# Nanobody design against a molybdopterin synthase subunit

The target is the molybdopterin synthase sulfur carrier subunit from Gemmatimonadota.

Target sequence: MGGRSICISPKLPYTPRLADPSPTITKFQCNVSISVNTVFFALYRDLVGESTLAVDLPVGATVADLVEELRGRGAPFDSLPTDPAVAVNQTYAMLDERLGTGDEVAFIPPVAGG

Starting nanobody, numbered sequentially along the chain: QVQLQESGGGLVQPGGSLRLSCAASGSIEGFDFAGWYRQDPGKGRELVALISDDGRGFYAGSVKGRFTISRDNAKNTVYLEMSSLKPEDTAVYYCNAEETRSIYTSLNFWGQGTQVTVSS

Backbone model:
Amino acid sequence: MGGRSICISPKLPYTPRLADPSPTITKFQCNVSISVNTVFFALYRDLVGESTLAVDLPVGATVADLVEELRGRGAPFDSLPTDPAVAVNQTYAMLDERLGTGDEVAFIPPVAGG
Amino acid sequence: QVQLQESGGGLVQPGGSLRLSCAASGSIEGFDFAGWYRQDPGKGRELVALISDDGRGFYAGSVKGRFTISRDNAKNTVYLEMSSLKPEDTAVYYCNAEETRSIYTSLNFWGQGTQVTVSS
């Protein structure tokens, strides 16, 4: 359940000399979750039946948390390995790497078979 | 049966550049992935870069920003352009390609390897 809250922050009492901003409350979008774009290639694409999928995760989530979220959806995702090879924004990443909104996480099968 | 042949290796000074080529004996349009691995004597092969069938490149962190992988389907060739080379890039570089046959099987093809030596 991804939610967004609107936060209100007070303006500083002094503002730029040329023009004071309006004395209105400035709304900020406070994200309590992140949204990552997963990409599945080759065997993983065939296994999960999709090439791309958007996934919402809590702020602070790691690659490992993404894998657990996907596997927790049940079939066909529960057939994903617990420690897949992944790339975040086209660079191979460890399971403990933290994710942010807009990150692309590619699930890449191992290519060194025998 | 596809055969892969690497070329373009050699001796280069630190900071230099090389372009590796991997020529396939047949069409590479059927490969889900092609890529480059490297190996020091007595160690396992390390992934360097991978390119998907839609042309997206993926890189080990140690080479990101210095190496660029590409493919030319018309020439059945995969390239690795290496720049800002460092002595730690010294290795035998192997081309690999993967063709997925079904959800249960894939075929992996390996080249013979080409030596890259970065030394003053």

All structures and binding effects here are computed predictions, not measurements.

## CDR2 and the target's strands

Q: What does R56->M, in the binder's CDR2, do to the starting design?

A: Predicted affinity rises, and this becomes the working design. R56 forms a salt bridge with target E104, whereas methionine lies against target Q90. Elsewhere, binder Y37 gains packing and a backbone hydrogen bond with target A112, and binder Y104 meets target P81. The salt bridge may not repay the cost of stripping water from its charges.

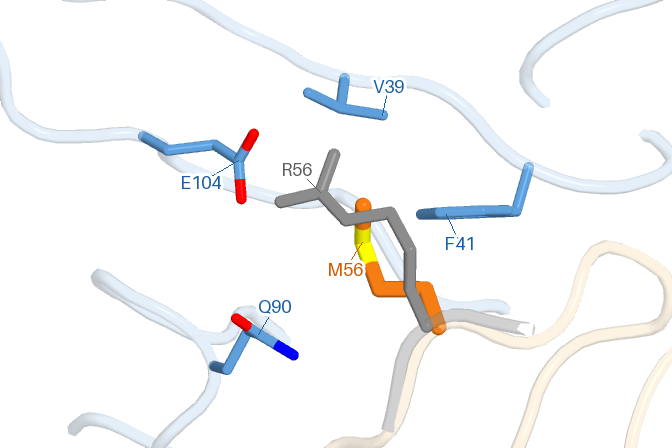
R56->M, with the old side chain in gray, the new one in orange, and target V39, F41, Q90 and E104 in blue. Here and below, any dashes link polar atoms that lie close in one sampled model; the text follows the consensus of the predictions, so the two can differ.

## CDR3 around target P81

Q: Y104->F removes a hydroxyl from the binder's CDR3. How does the design fare?

A: The predicted effect is negative, so Y104 stays. Tyrosine rests against target P81, but phenylalanine finds no lasting partner, and binder Y37 loses its hold on target A112. The hydroxyl may help position this part of the loop.

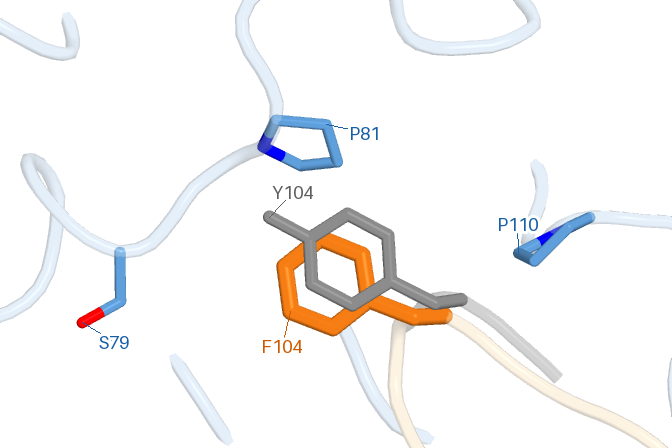
Y104->F beside target S79, P81 and P110.

Q: What follows from I103->L at the neighboring binder position?

A: Predicted affinity rises, and L103 joins the working design. Isoleucine contacts target Y44 and L47. Leucine keeps Y44 and exchanges L47 for target L43 and P81, while binder M56 eases away from target Q90. Both side chains are hydrophobic and equal in size, so the gain probably comes from shape: branching farther from the backbone seems to suit the space between the target's helix and P81.

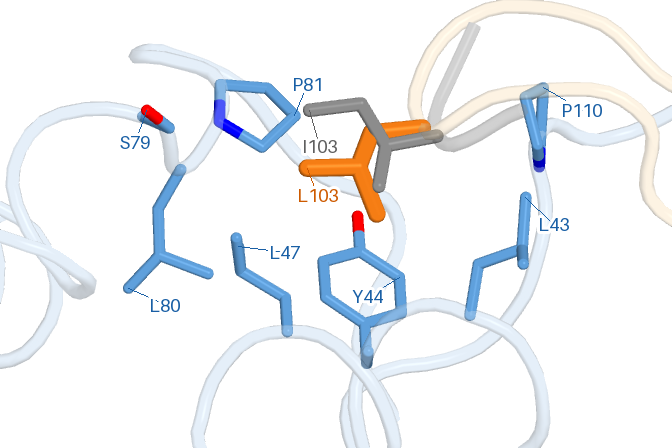
I103->L among target L43, Y44, L47 and P81.

## CDR1 and CDR2 around target F41

Q: How does the working design respond to S52->G in CDR2?

A: Its predicted affinity falls, and serine is retained. S52 sits against target F41, and glycine, having no side chain, makes no steady contact. The missing packing is a likely cause, and a more flexible backbone may add to the cost.

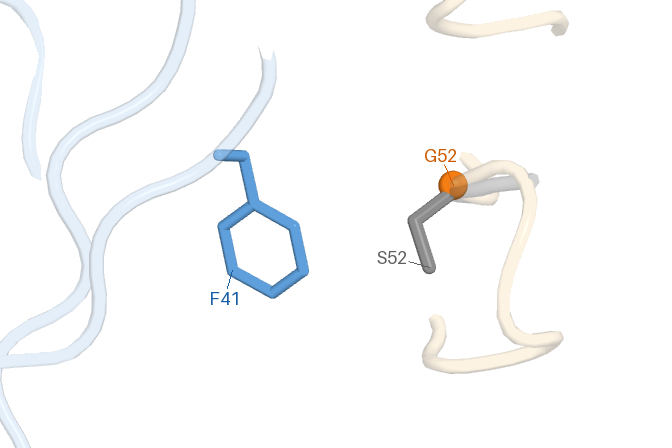
S52->G next to target F41.

Q: With L103 now in the binder, what does M56->R do?

A: The predicted effect is strongly negative, so M56 stays. Methionine only grazes target F41, Q90 and E104. Arginine restores the E104 salt bridge and reaches target V39, but binder Y37 loses its packing and hydrogen bond with target A112, and binder L47 parts from target V111. Both comparisons at position 56 suggest that arginine gains its salt bridge at the expense of how the framework sits.

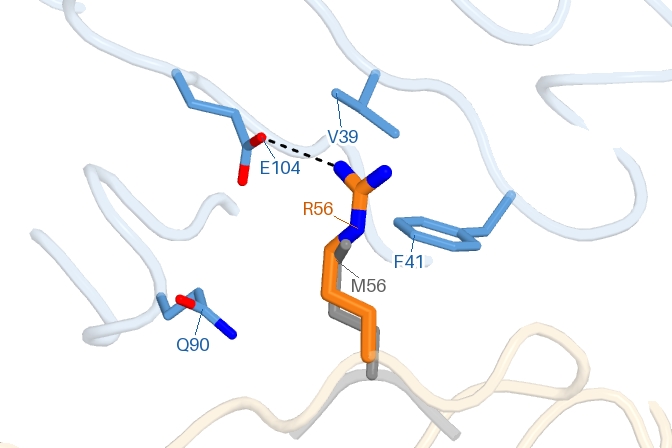
M56->R with target V39, F41, Q90 and E104.

Q: F33->V puts a smaller hydrophobic residue in the binder's CDR1. What is the result?

A: Predicted affinity falls sharply, and F33 is kept. Its ring lies against target F41, I108 and P109. The valine design cannot be placed reliably on the target, so its contacts are unknown. Valine is plausibly too short to span this nonpolar patch.

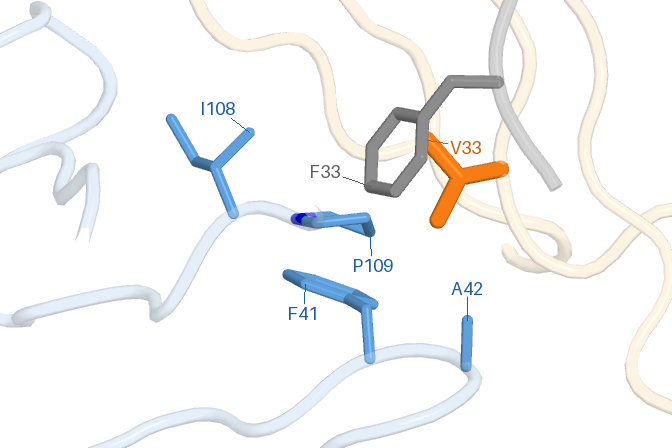
F33->V facing target F41, A42, I108 and P109.

## Target L43, P81 and the C-terminal tail

Q: What happens when T100->E adds a charge to the binder's CDR3?

A: The predicted effect is positive, and E100 is carried forward. Like threonine, glutamate touches target L43, but it also forms a hydrogen bond to that residue's backbone. Binder L50 gains contact with target P109, while binder F33 loses target I108. Target L43 lies at the start of a helix, where free backbone NH groups often welcome a carboxylate, which may explain the gain.

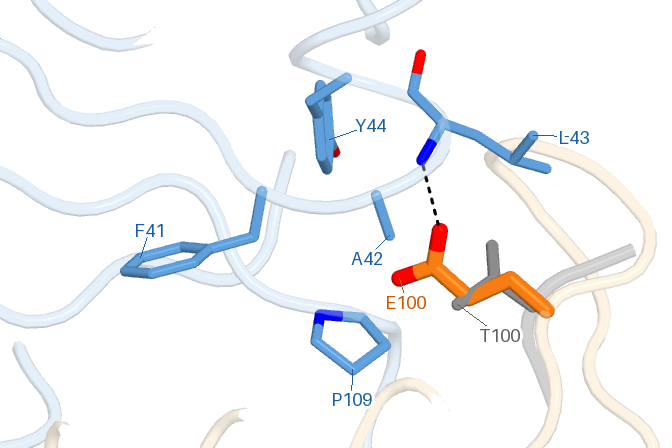
T100->E near target A42, L43, Y44 and P109.

Q: How does A34->L + N108->H, in the binder's CDR1 and CDR3, compare with the working design?

A: Predicted affinity rises, and both mutations are adopted. N108 only brushes target A112, whereas the larger histidine settles against it. Binder position 34 has no steady target contact with either side chain. Histidine supplies the visible change, but leucine could act within the nanobody, so neither can be credited alone.

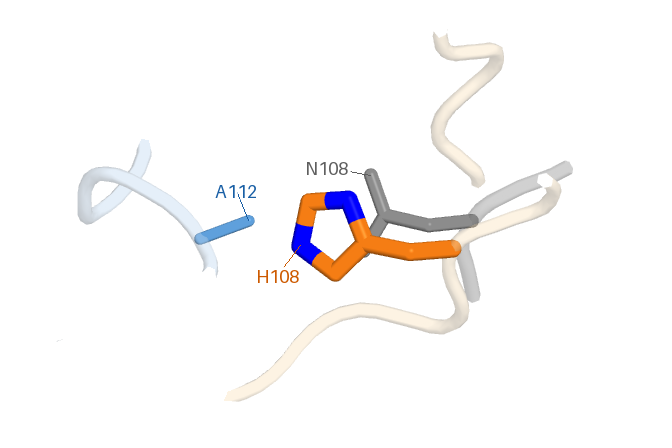
N108->H beside target A112.

Q: Y104->T replaces an aromatic residue in the binder's CDR3 with a small polar one. What changes?

A: Predicted affinity is about the same, and the working design keeps Y104. Threonine still contacts target P81, although binder F58 loses target Y92. A ring therefore seems unnecessary at position 104. Threonine shares with tyrosine the hydroxyl that phenylalanine lacks, which hints at a role for that group, though no hydrogen bond from it to the target is seen.

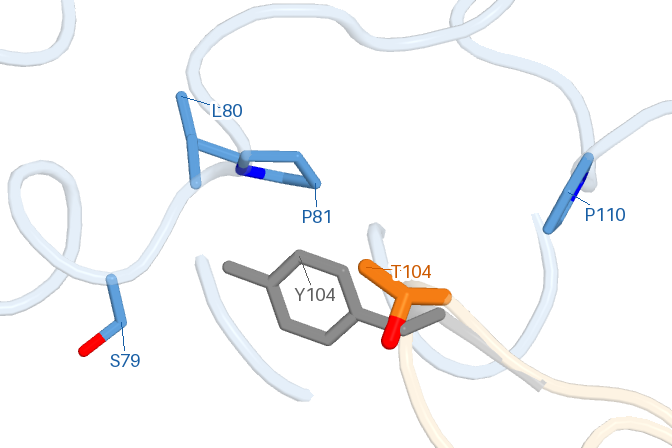
Y104->T with target S79, L80, P81 and P110.

## The target's strand surface

Q: What is the effect of F58->M in the binder's CDR2?

A: Predicted affinity falls, so F58 remains. Its ring contacts target F41, A87, Q90, Y92, A106 and I108. Methionine occupies the same site but no longer reaches Y92 or A106. A broad, rigid ring appears to cover this surface better than a narrow, flexible chain.

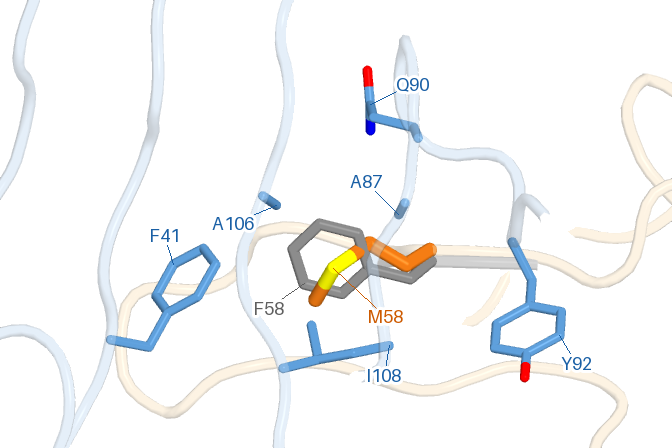
F58->M among target F41, A87, Q90, Y92, A106 and I108.

## The CDRs along the target's helix and prolines

Q: E98->N shortens and neutralizes a side chain in the binder's CDR3. How does this design do?

A: The predicted effect is neutral, and E98 stays. Either residue lies against target P109, so the charge seems dispensable. Binder F33 regains target I108, while binder L47 and F58 lose target Y92 and binder L50 loses target P109. These shifts may offset one another or simply matter little.

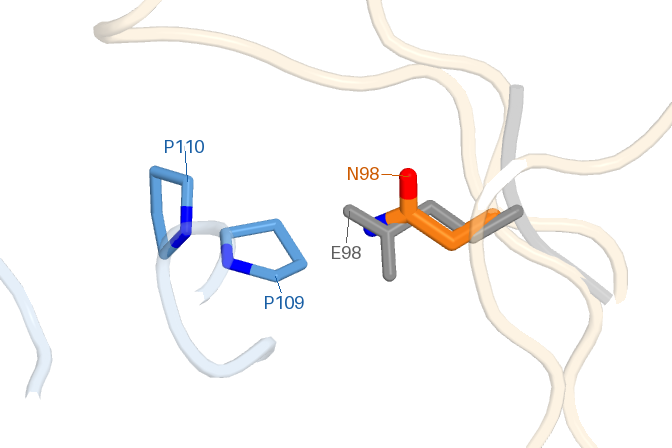
E98->N next to target P109 and P110.

Q: What does R101->L do, farther along the same binder loop?

A: It leaves predicted affinity essentially unchanged and is not adopted. Arginine and leucine both merely skim target L43. A hydrophobic side chain presumably offers little at a position with so little contact.

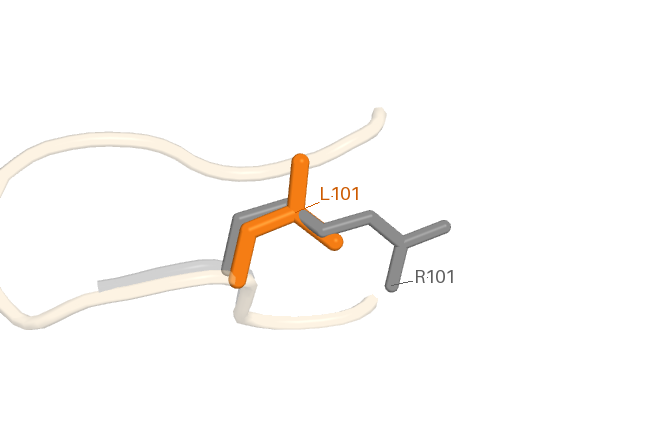
R101->L, with no target residue near enough to be drawn.

Q: What comes of E100->F + Y104->H, both in the binder's CDR3?

A: The predicted effect is negative, and neither mutation is kept. F100 spreads over target A42, L43, P109 and P110 but cannot make glutamate's hydrogen bond to the L43 backbone. H104 loses tyrosine's contact with target P81.

Binder F33, L50 and K64 gain packing with target I108, V111 and T91, respectively. Meanwhile, binder L47 loses target V111, and binder L50 and E98 lose target P109. The missing hydrogen bond and the missing P81 contact are both plausible causes, and this design cannot separate them.

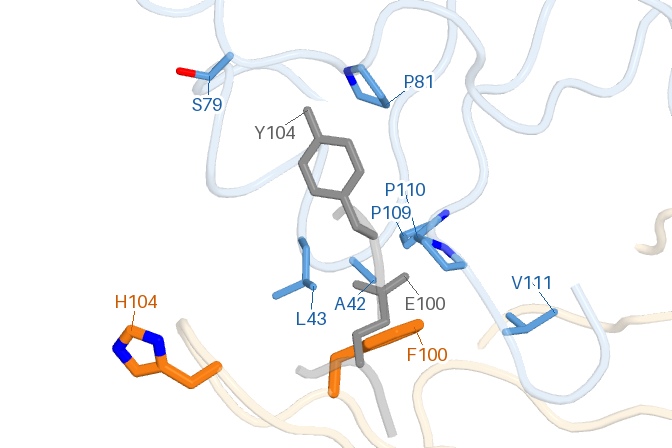
E100->F + Y104->H with target A42, L43, P81, P109 and P110.

Q: How does the binder fare with E29->S + Y104->T, in CDR1 and CDR3?

A: Predicted affinity holds about level, so the working design stands. Position 29 has no regular target partner before or after. T104 again preserves the contact with target P81, and binder F58 again loses target Y92. Since Y104->T alone behaves the same way, E29->S appears to contribute little.

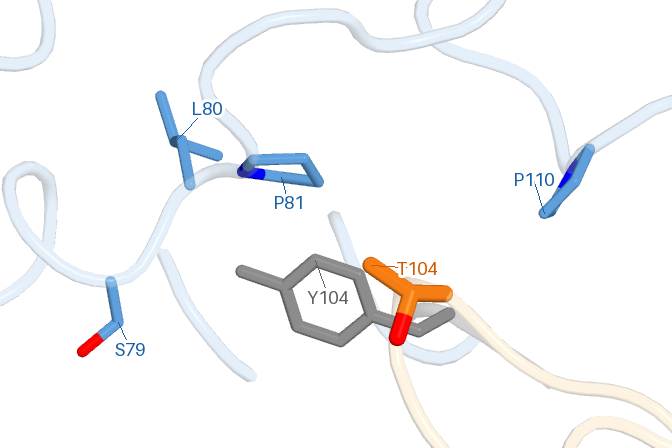
Y104->T near target S79, L80, P81 and P110.

Q: D54->E lengthens an acidic side chain in the binder's CDR2. What is the outcome?

A: There is no appreciable change in predicted affinity, and D54 is retained. Aspartate has only a glancing contact with target F41, while glutamate reaches target R45 and forms a salt bridge. The attraction may be cancelled by the cost of desolvating and ordering these flexible side chains.

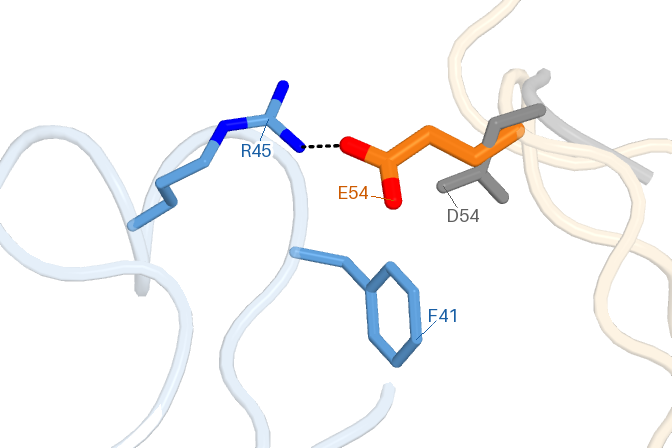
D54->E beside target F41 and R45.

Q: What does E100->V do in the binder's CDR3?

A: Predicted affinity falls, and E100 stays. Valine contacts target A42, L43 and P109 but gives up the hydrogen bond to the L43 backbone. Binder L47 also loses target V111, and binder L50 and E98 lose target P109. None of the threonine, phenylalanine or valine designs makes that hydrogen bond, which suggests it is worth more here than added nonpolar contact.

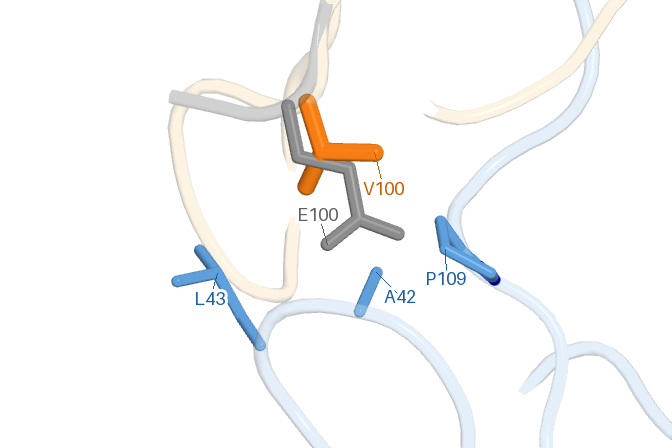
E100->V facing target A42, L43 and P109.

## The whole interface

The best design carries A34->L + R56->M + T100->E + I103->L + N108->H. Its predicted affinity is far above that of the starting nanobody, and its interface is modelled with confidence.

Final sequence: QVQLQESGGGLVQPGGSLRLSCAASGSIEGFDFLGWYRQDPGKGRELVALISDDGMGFYAGSVKGRFTISRDNAKNTVYLEMSSLKPEDTAVYYCNAEEERSLYTSLHFWGQGTQVTVSS

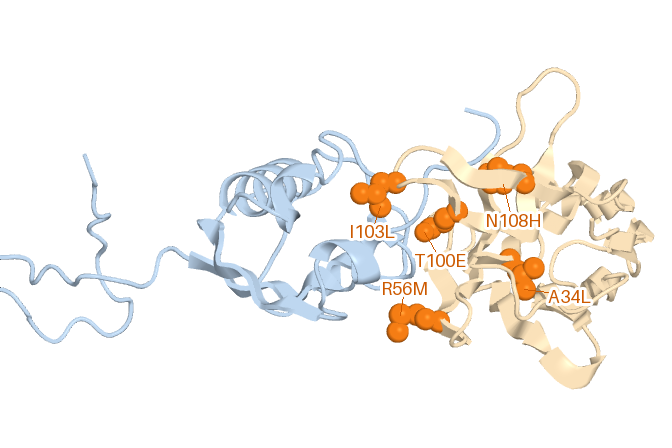
The final complex, with the target in pale blue, the binder in pale orange, and side chains that differ from the start as orange spheres.

The predictions favor aromatic residues against the nonpolar surface around target F41. Binder F33 spans target F41 and P109, and binder F58 covers the adjoining strands. Valine at 33 carries a large predicted cost, and methionine at 58 or glycine in place of binder S52 is also disfavored.

In CDR3, they favor glutamate at 100, which can hydrogen bond to the backbone of target L43, and leucine at 103 against target L43, Y44 and P81. Tyrosine and threonine serve about equally at binder position 104, both keeping contact with target P81. Binder L34 and H108 are favored as a pair.

The modelled interface also includes backbone hydrogen bonds from binder G57 and Y59 to the target's Q90 to Y92 segment, and packing of framework Y37, L47 and W110 around target V111 and A112. These binder positions are not varied, so their preferences are untested.

The predictions argue against arginine at binder position 56, where neutral methionine does better, and against valine at 100 or phenylalanine at 104. Salt bridges to target E104 or R45 bring no predicted gain. Overall, they favor well-fitted nonpolar side chains, supported by hydrogen bonds to the target's backbone.